# A minibinder for an arginine-rich face of a TrmB domain protein

An arginine on a loop beside a largely helical patch is the most distinctive residue of this site, where positive charges surround exposed hydrophobic side chains. The target was an archaeal transcription regulator TrmB C-terminal domain-containing protein, and the binder had 69 residues. All structures and binding effects were computational predictions, with no experimental measurement behind them.

Target sequence: MVELFPTICGKNLNKQKKSIPDDYTDKNLVVITAFQRWHQELVDNMISNLEQLNVNDTHYIIEVPVVSQLSLLRRMRLDAIMRVGIRDYTIRERTVTVYTDKEEFKQKLGIKNEEEIHWFIVNTPTKSILARGSGVMSIDEITQFIS

Starting binder: QFFFFLFFFFFFDDDEAVYLYENPDGSIEAELEPPPGISEEESIKMMKQILKRYPDDPDIVELLELLLQ

The two are predicted to dock like this:
Amino acid sequence: MVELFPTICGKNLNKQKKSIPDDYTDKNLVVITAFQRWHQELVDNMISNLEQLNVNDTHYIIEVPVVSQLSLLRRMRLDAIMRVGIRDYTIRERTVTVYTDKEEFKQKLGIKNEEEIHWFIVNTPTKSILARGSGVMSIDEITQFIS
Amino acid sequence: QFFFFLFFFFFFDDDEAVYLYENPDGSIEAELEPPPGISEEESIKMMKQILKRYPDDPDIVELLELLLQ
Repeated sequence: MVELFPTICGKNLNKQKKSIPDDYTDKNLVVITAFQRWHQELVDNMISNLEQLNVNDTHYIIEVPVVSQLSLLRRMRLDAIMRVGIRDYTIRERTVTVYTDKEEFKQKLGIKNEEEIHWFIVNTPTKSILARGSGVMSIDEITQFIS
Repeated sequence: QFFFFLFFFFFFDDDEAVYLYENPDGSIEAELEPPPGISEEESIKMMKQILKRYPDDPDIVELLELLLQ
């Protein structure tokens, strides 16, 4: 049975609205979801591993901070905080913040906990999930996927 | 650069405040808890000094305008 990636809407740190996966059309997509502030090191490590193996040549790679619903003012403040901390346009472009009911988000994606990062490899023409997991993909895991 | 990002993946309750301060090396941090011994008035003064020091940084200006309303 083919598992499909649901449509997830957010805004990147360049203030651009994004529909995941629909806005990522020319390459397949790696989605890395994060729920805790200490997850940033894990996301960075995973992206470093993916880039070492040139996965960014064949896939879009995006980071998705998953944040609870906030008032408009609080969303504007948090977005502005993140922008002060992340200056690089390319990193801002790949960081798509999603303000949502976290329990609903986890249910839609089959995510079991907020203690780990959770990643998905998506065939963008069909929205099918080719692979999924939690924690940082090791070099060996990435090598098996791309071989 | 990515260090500041580590402070920003948490929940905000309606009554939480964000405090900005400048480290000795010139970096700027955002925290949910005020530094010990810093009053709200003193924190606002510090934030206004950061704005004066970085008047042409649109990201800092935007953040401080949102925090100092």

That arginine, target Arg87, initially formed salt bridges with binder Asp57 and Asp59. The binder's second helix lay across target Arg77, Ala80, Ile81 and Val84. Each round mutated the incumbent, the best design so far, and was judged against it. Below, mutated residues are the binder's and their contact partners the target's.

## The phenylalanine-rich segment and the second helix

Round 1 made the loop mutations Phe2→Ser and Phe11→Val. Phe2 had rested on Ile91, while Phe11 had no steady partner. The score was essentially unchanged, and the incumbent stayed. In a shifted pose, Ser2 touched nothing consistently and Val11 formed a backbone hydrogen bond with Arg74, suggesting that the Ile91 contact was dispensable or compensated.

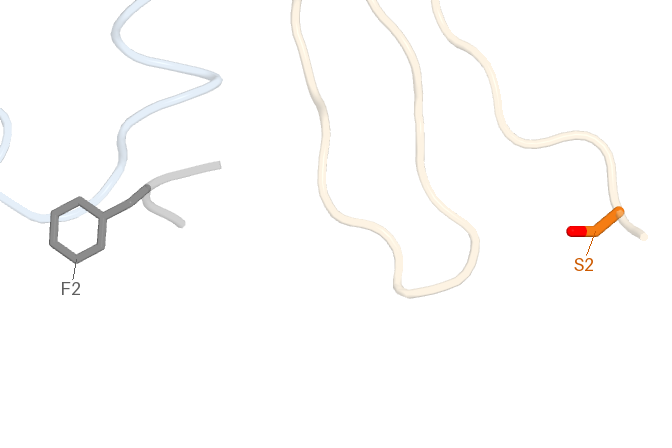
Phe2→Ser, with the old binder overlaid on the new pose and no target residue in range; close-ups show old side chains gray, new ones orange and target residues blue. These views use one predicted model apiece and draw its polar contacts as dashes; the text goes by what most predictions agree on, which may be fewer bonds.

Round 2 paired Ser27→Ile, at a third-strand position without steady contact, with Ile60→Leu in the second helix, where isoleucine had packed against Val84. The modelled interface improved, and both mutations were carried forward. The pose moved, but Ile27 found no partner and Leu60 only grazed Val84, so the contacts did not explain the gain.

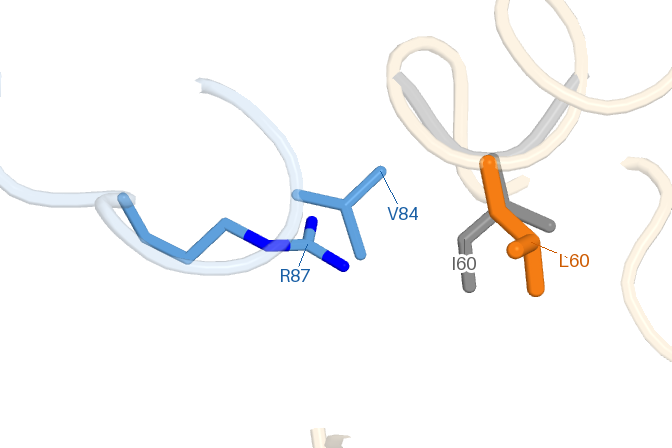
Ile60→Leu beside target Val84 and Arg87.

In round 3, Phe9→Leu and Gln69→Asn altered loop residues that had brushed Arg37 and Gln40, and Leu73, respectively. The variant scored about level and was not kept. The pose shifted and neither replacement held a contact, implying that those light touches had mattered little.

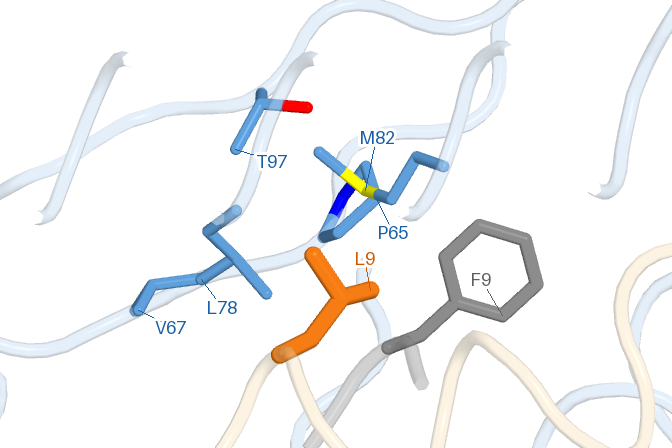
Phe9→Leu, with the old binder overlaid on the new pose, near target Pro65, Val67, Leu78, Met82 and Thr97.

Round 4 combined Asp13→Glu, at a loop position without a steady partner, with Asp59→His. Helical Asp59 had formed salt bridges with Arg83, Arg87 and Arg92 and lain against Val84. The pair was predicted to diminish binding greatly and was rejected. No reliable pose emerged, probably because a mostly neutral histidine could not replace a carboxylate among arginines.

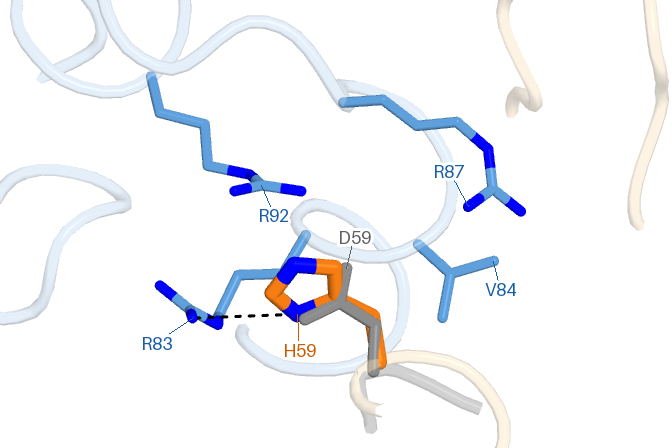
Asp59→His with target Arg83, Val84, Arg87 and Arg92.

Round 5 introduced Phe9→Tyr and Phe10→Glu, where both loop rings had skimmed Arg37 and Phe9 also Gln40. Predicted binding held steady, leaving the incumbent in place. In a new pose, Tyr9 packed against Leu78 and Glu10 formed a salt bridge with Lys102. This loop could apparently exchange partners without net benefit.

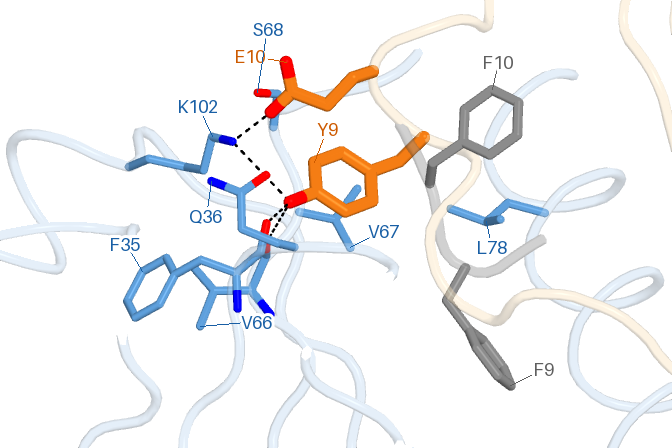
Phe9→Tyr and Phe10→Glu, with the old binder overlaid on the new pose, near target Phe35, Leu78 and Lys102.

Round 6 brought together Phe10→Met, Phe11→Ala and Asp57→Gly, all in loops. Phe10 had grazed Arg37, Phe11 had no steady partner, and Asp57 had paired with Arg87. The variant was far inferior by the score and was dropped. Its placement was uncertain. Since positions 10 and 11 had tolerated other substitutions, the missing aspartate was the likeliest cause.

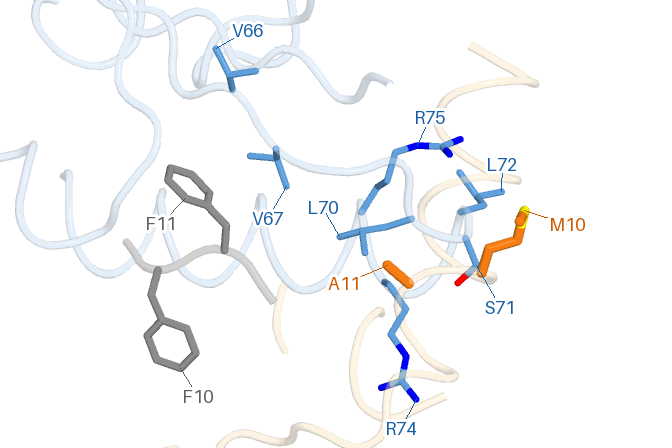
Phe10→Met and Phe11→Ala, with the variant overlaid on the earlier pose, near target Leu70, Arg74 and Arg75.

Round 7 tested Phe10→Leu and Leu60→Lys, replacing residues in light contact with Arg37 and Val84, respectively. The modelled interface deteriorated severely, and the incumbent stood. No dependable pose was found. Lys60 may have been repelled by the arginines around neighboring binder Asp59.

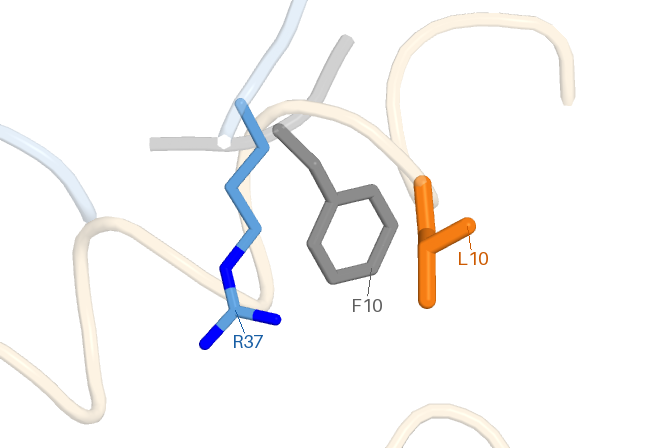
Phe10→Leu, with the variant overlaid on the earlier pose, beside target Arg37.

Round 8 made Phe8→Met in the first strand and Leu67→Glu in the second helix. Phe8 had brushed Met82, and Leu67 had packed against Arg77. The result was inferior by the score and was discarded. Met8 grazed Arg37, while Glu67 kept the packing and added a salt bridge with Arg77, which also gained a backbone hydrogen bond with binder Glu16. However, the shifted pose lost binder Leu66's backbone hydrogen bond with Arg77 and binder Phe12's contact with Leu78, perhaps outweighing the new charge pair.

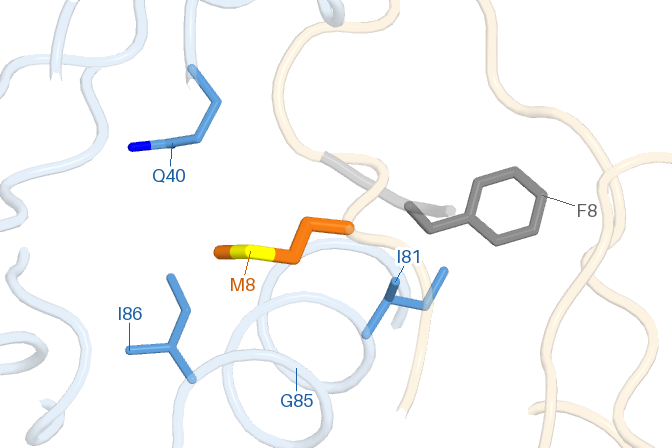
Phe8→Met near target Gln40, Ile81, Gly85 and Ile86.

Round 9 joined Glu16→Pro, at a loop position then lacking steady contact, to Leu63→Phe. Helical Leu63 had nestled against Ala80, Ile81 and Val84. These mutations were predicted to diminish binding sharply and were abandoned. The binder could not be placed with confidence. The ring may have been too bulky for this shallow patch, or proline may have distorted the loop.

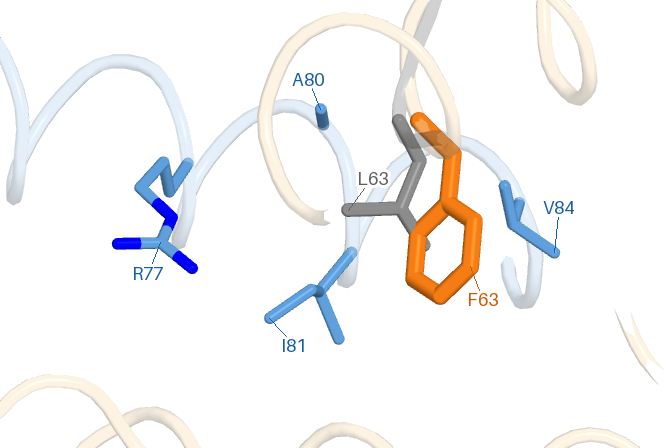
Leu63→Phe against target Arg77, Ala80, Ile81 and Val84.

Round 10 comprised Phe5→Ile, Leu66→Val and Gln69→Trp. Loop residue Phe5 now had no steady partner, and Gln69 grazed Leu73. Helical Leu66 packed against Met76 and Arg77, with a backbone hydrogen bond to the latter. The modelled interface deteriorated, so none was retained. Each position kept its contact pattern, but the pose shifted: binder Glu31 paired with Arg37 and binder Phe12 left Leu78. Valine's weaker preference for helices may have contributed.

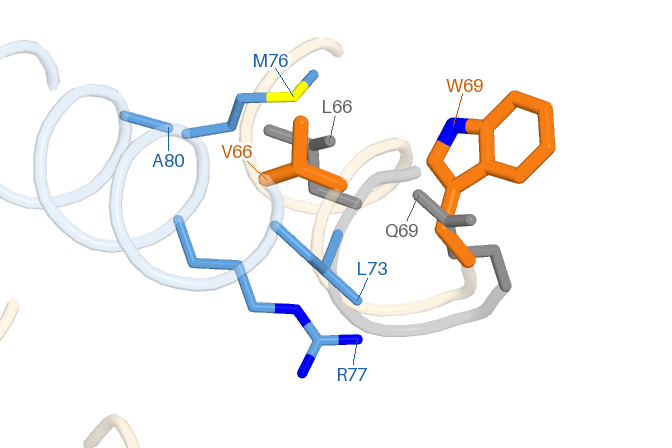
Leu66→Val and Gln69→Trp near target Leu73, Met76, Arg77 and Ala80.

## The third strand and the flanking arginines

Round 11 made Phe11→Tyr in the loop, with Leu32→Ile and Glu33→Gly in the third strand. None of the original residues had a steady partner. The combination was predicted to boost binding and became the incumbent. Tyr11 grazed Arg74, Gly33 remained free, and Ile32 packed against Arg37 and Ile81. In the shifted pose, binder Glu16 formed a salt bridge with Arg37, binder Ile28 a backbone hydrogen bond with Arg87, and binder Ala30 a contact with Val84. Recruiting the strand plausibly explained the gain, though no single mutation could be credited.

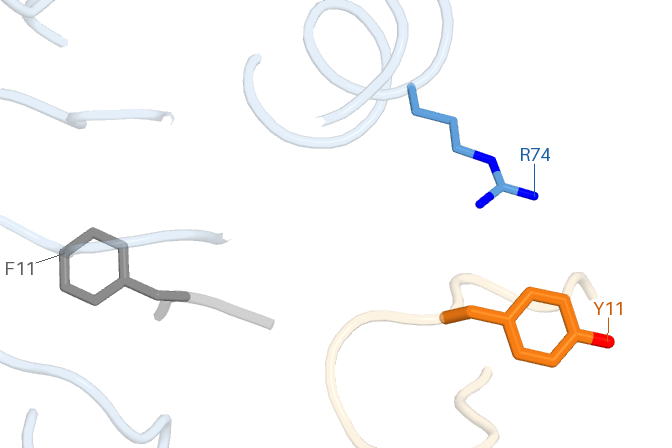
Phe11→Tyr, with the old binder overlaid on the new pose, beside target Arg74.

Round 12 changed the second helix through Leu60→Tyr and Glu62→Asp. Leu60 had brushed Val84, and Glu62 had formed a salt bridge with Lys15. The variant proved far inferior by the score and was set aside. Tyr60 packed against Val84 and Asp62 kept the bridge, but the newly gained contacts of binder Glu16, Ile28 and Ala30 vanished. The larger ring or shorter acid may have pulled the binder out of position.

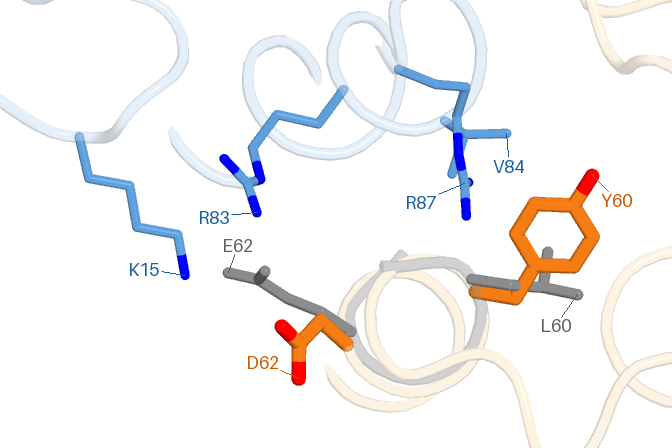
Leu60→Tyr and Glu62→Asp with target Lys15, Arg83, Val84 and Arg87.

Round 13 introduced Leu67→Trp and Gln69→Trp at the binder's C-terminal end. Leu67 had packed against Arg77, with which Gln69 now shared a backbone hydrogen bond. Predicted binding diminished, and the incumbent remained. Trp67 reached Arg77 and Ile81, while Trp69 lost contact. As the pose moved, binder Phe7 met Leu78 and binder Tyr11 met Ser68, but binder Glu16 and Ile32 left Arg37 and binder Ile28 lost its bond to Arg87. The added bulk seemed to displace more useful contacts.

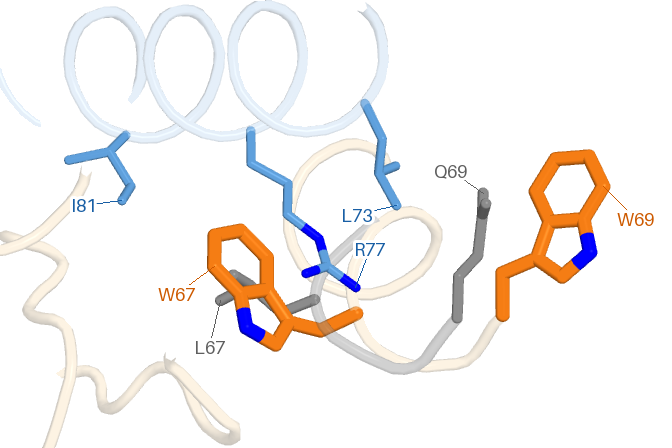
Leu67→Trp and Gln69→Trp near target Leu73, Arg77 and Ile81.

Round 14 made Ile28→Thr and Asp57→Trp, altering both a backbone hydrogen-bond partner and a salt-bridge partner of Arg87. The modelled interface deteriorated greatly, and both were rejected. Thr28 merely grazed Arg87, and Trp57 lay against Val84. The shift brought binder Phe12, Leu20 and Ala30 onto Arg37, Val84 and Gly85, respectively, while binder Ile32 lost Ile81 and Phe12 and Ala30 lost earlier packing. As in round 6, Arg87 appeared to need the aspartate.

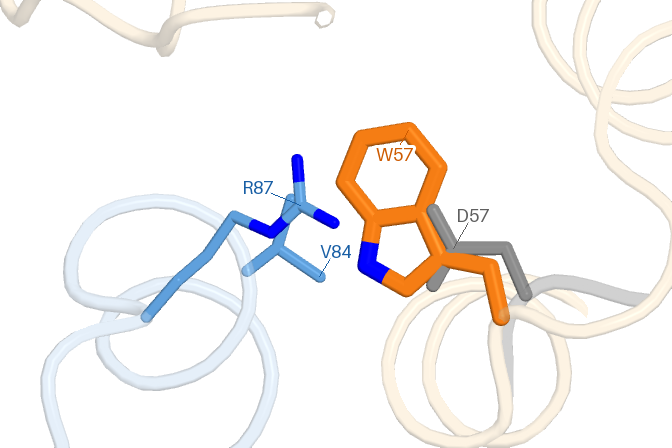
Asp57→Trp beside target Val84 and Arg87.

## The loop near target Arg37 and its neighbors

Round 15 paired Phe12→Leu with Glu16→Asn. Phe12 had packed against Leu70 and Leu78, and Glu16 had formed a salt bridge with Arg37. The variant was inferior by the score and was not adopted. Leu12 moved to Ile81, and Asn16 offered Arg37 only a neutral hydrogen bond, probably a poor substitute for charge pairing.

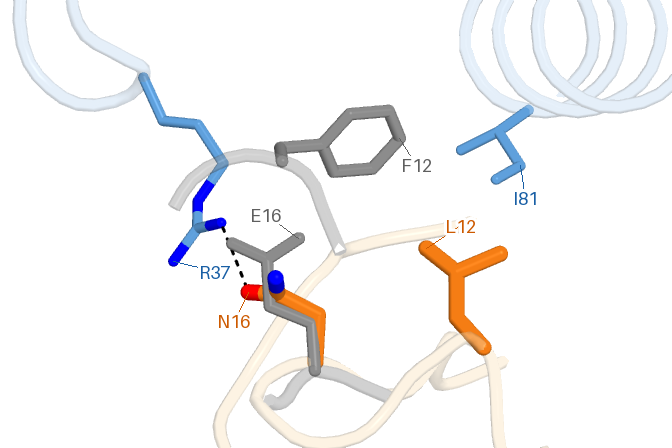
Phe12→Leu and Glu16→Asn, with the old binder overlaid on the new pose, near target Arg37 and Ile81.

Round 16 combined Phe12→Gly with the strand mutations Ile28→Val and Glu29→Thr. Phe12 had covered Leu70 and Leu78, Ile28's backbone had bonded with Arg87, and Glu29 had brushed Val84. This design was superior by the score and became the incumbent. Gly12 grazed Arg74, Val28 kept the hydrogen bond, and Thr29 skimmed Val84 and Gly85. The contacts offered no clear reason, although valine and threonine both suit strands. The dispensable ring at position 12 pointed further toward the lost acid in round 15.

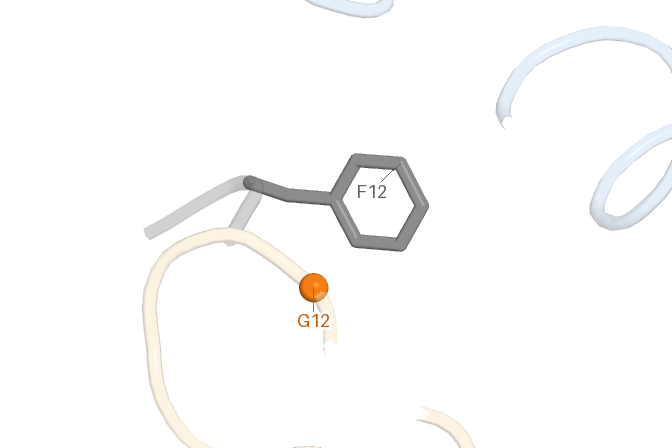
Phe12→Gly, with the old binder overlaid on the new pose and no target residue close enough to draw.

Round 17 tested Tyr19→Trp, at a second-strand position without steady contact, and Leu67→Met, where leucine had rested on Arg77. The score was comparable, so the incumbent was retained. Trp19 remained free, while Met67 kept the packing and made a backbone hydrogen bond with Arg77. A flexible nonpolar chain apparently suited the arginine's hydrocarbon stem as well as leucine did.

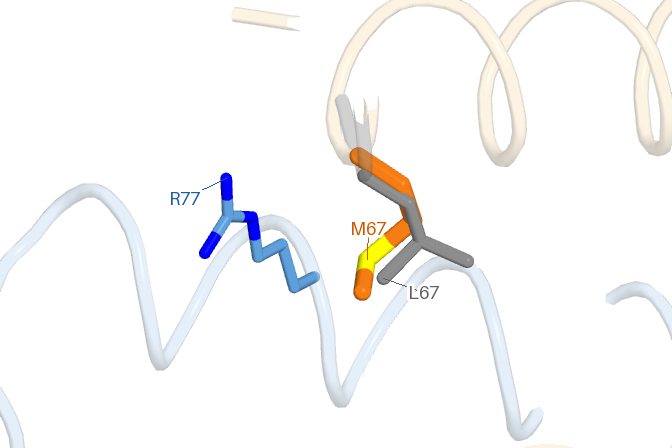
Leu67→Met beside target Arg77.

Round 18 made Tyr11→His, Glu16→Arg and Ala30→Asp. Tyr11 had grazed Arg74, Glu16 had packed and paired with Arg37, and Ala30 had rested on Val84. The mutations were predicted to diminish binding and were discarded. His11 formed a backbone hydrogen bond with Arg74, Arg16 lost contact, Asp30 lay against Ile81 and Val84, and binder Phe10 left Ile81. Reversing the charge near Arg37 and placing an acid on hydrophobic surface were both plausible costs.

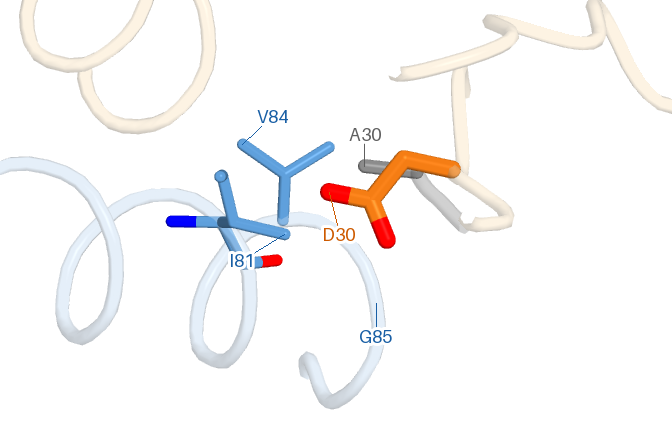
Ala30→Asp near target Ile81, Val84 and Gly85.

## What the target asked of a binder

The best design came from round 16 and retained the mutations of rounds 2 and 11. It was far superior to the start by the score, with a confidently predicted interface.

Final binder: QFFFFLFFFFYGDDDEAVYLYENPDGIVTAEIGPPPGISEEESIKMMKQILKRYPDDPDLVELLELLLQ

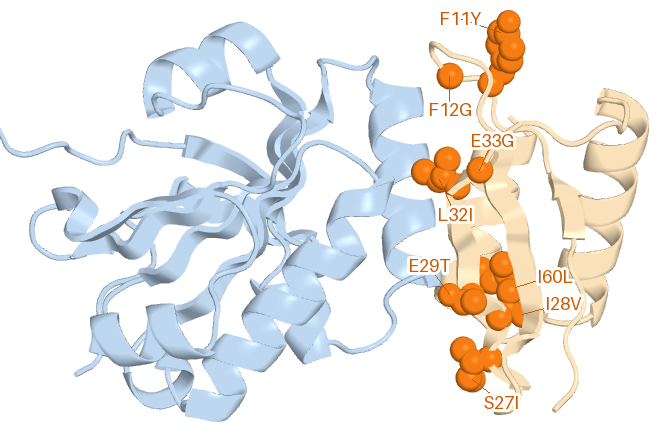
The final complex, target pale blue and binder pale orange, with side chains that differ from the start as orange spheres.

Because mutations came in groups, individual preferences remained inferences. The predictions favored acids facing the target's positive charges: binder Asp57 at Arg87, Asp59 among Arg83, Arg87 and Arg92, and Glu16 at Arg37. Binder Glu62 also paired with Lys15.

Between these charges, they favored modest aliphatic side chains. Binder Leu63 covered Ala80, Ile81 and Val84, Leu66 met Met76 and Arg77, and leucine or methionine at position 67 rested on Arg77. Binder Ala30 sat on Val84, Ile32 spanned Arg37 and Ile81, and Ile27 lay against Arg87, while Phe10 and Val18 added packing on Ile81. Backbone hydrogen bonds tied binder Val28 to Arg87, and binder Leu66 and Gln69 to Arg77.

The predictions argued against removing the acids at binder positions 16, 57 and 59, placing lysine at 60 or acids at 30 and 67, and crowding 60, 63 or 67 with aromatic rings. New local contacts were generally poor compensation when the binder shifted away from its partners at target Arg37 and Arg87.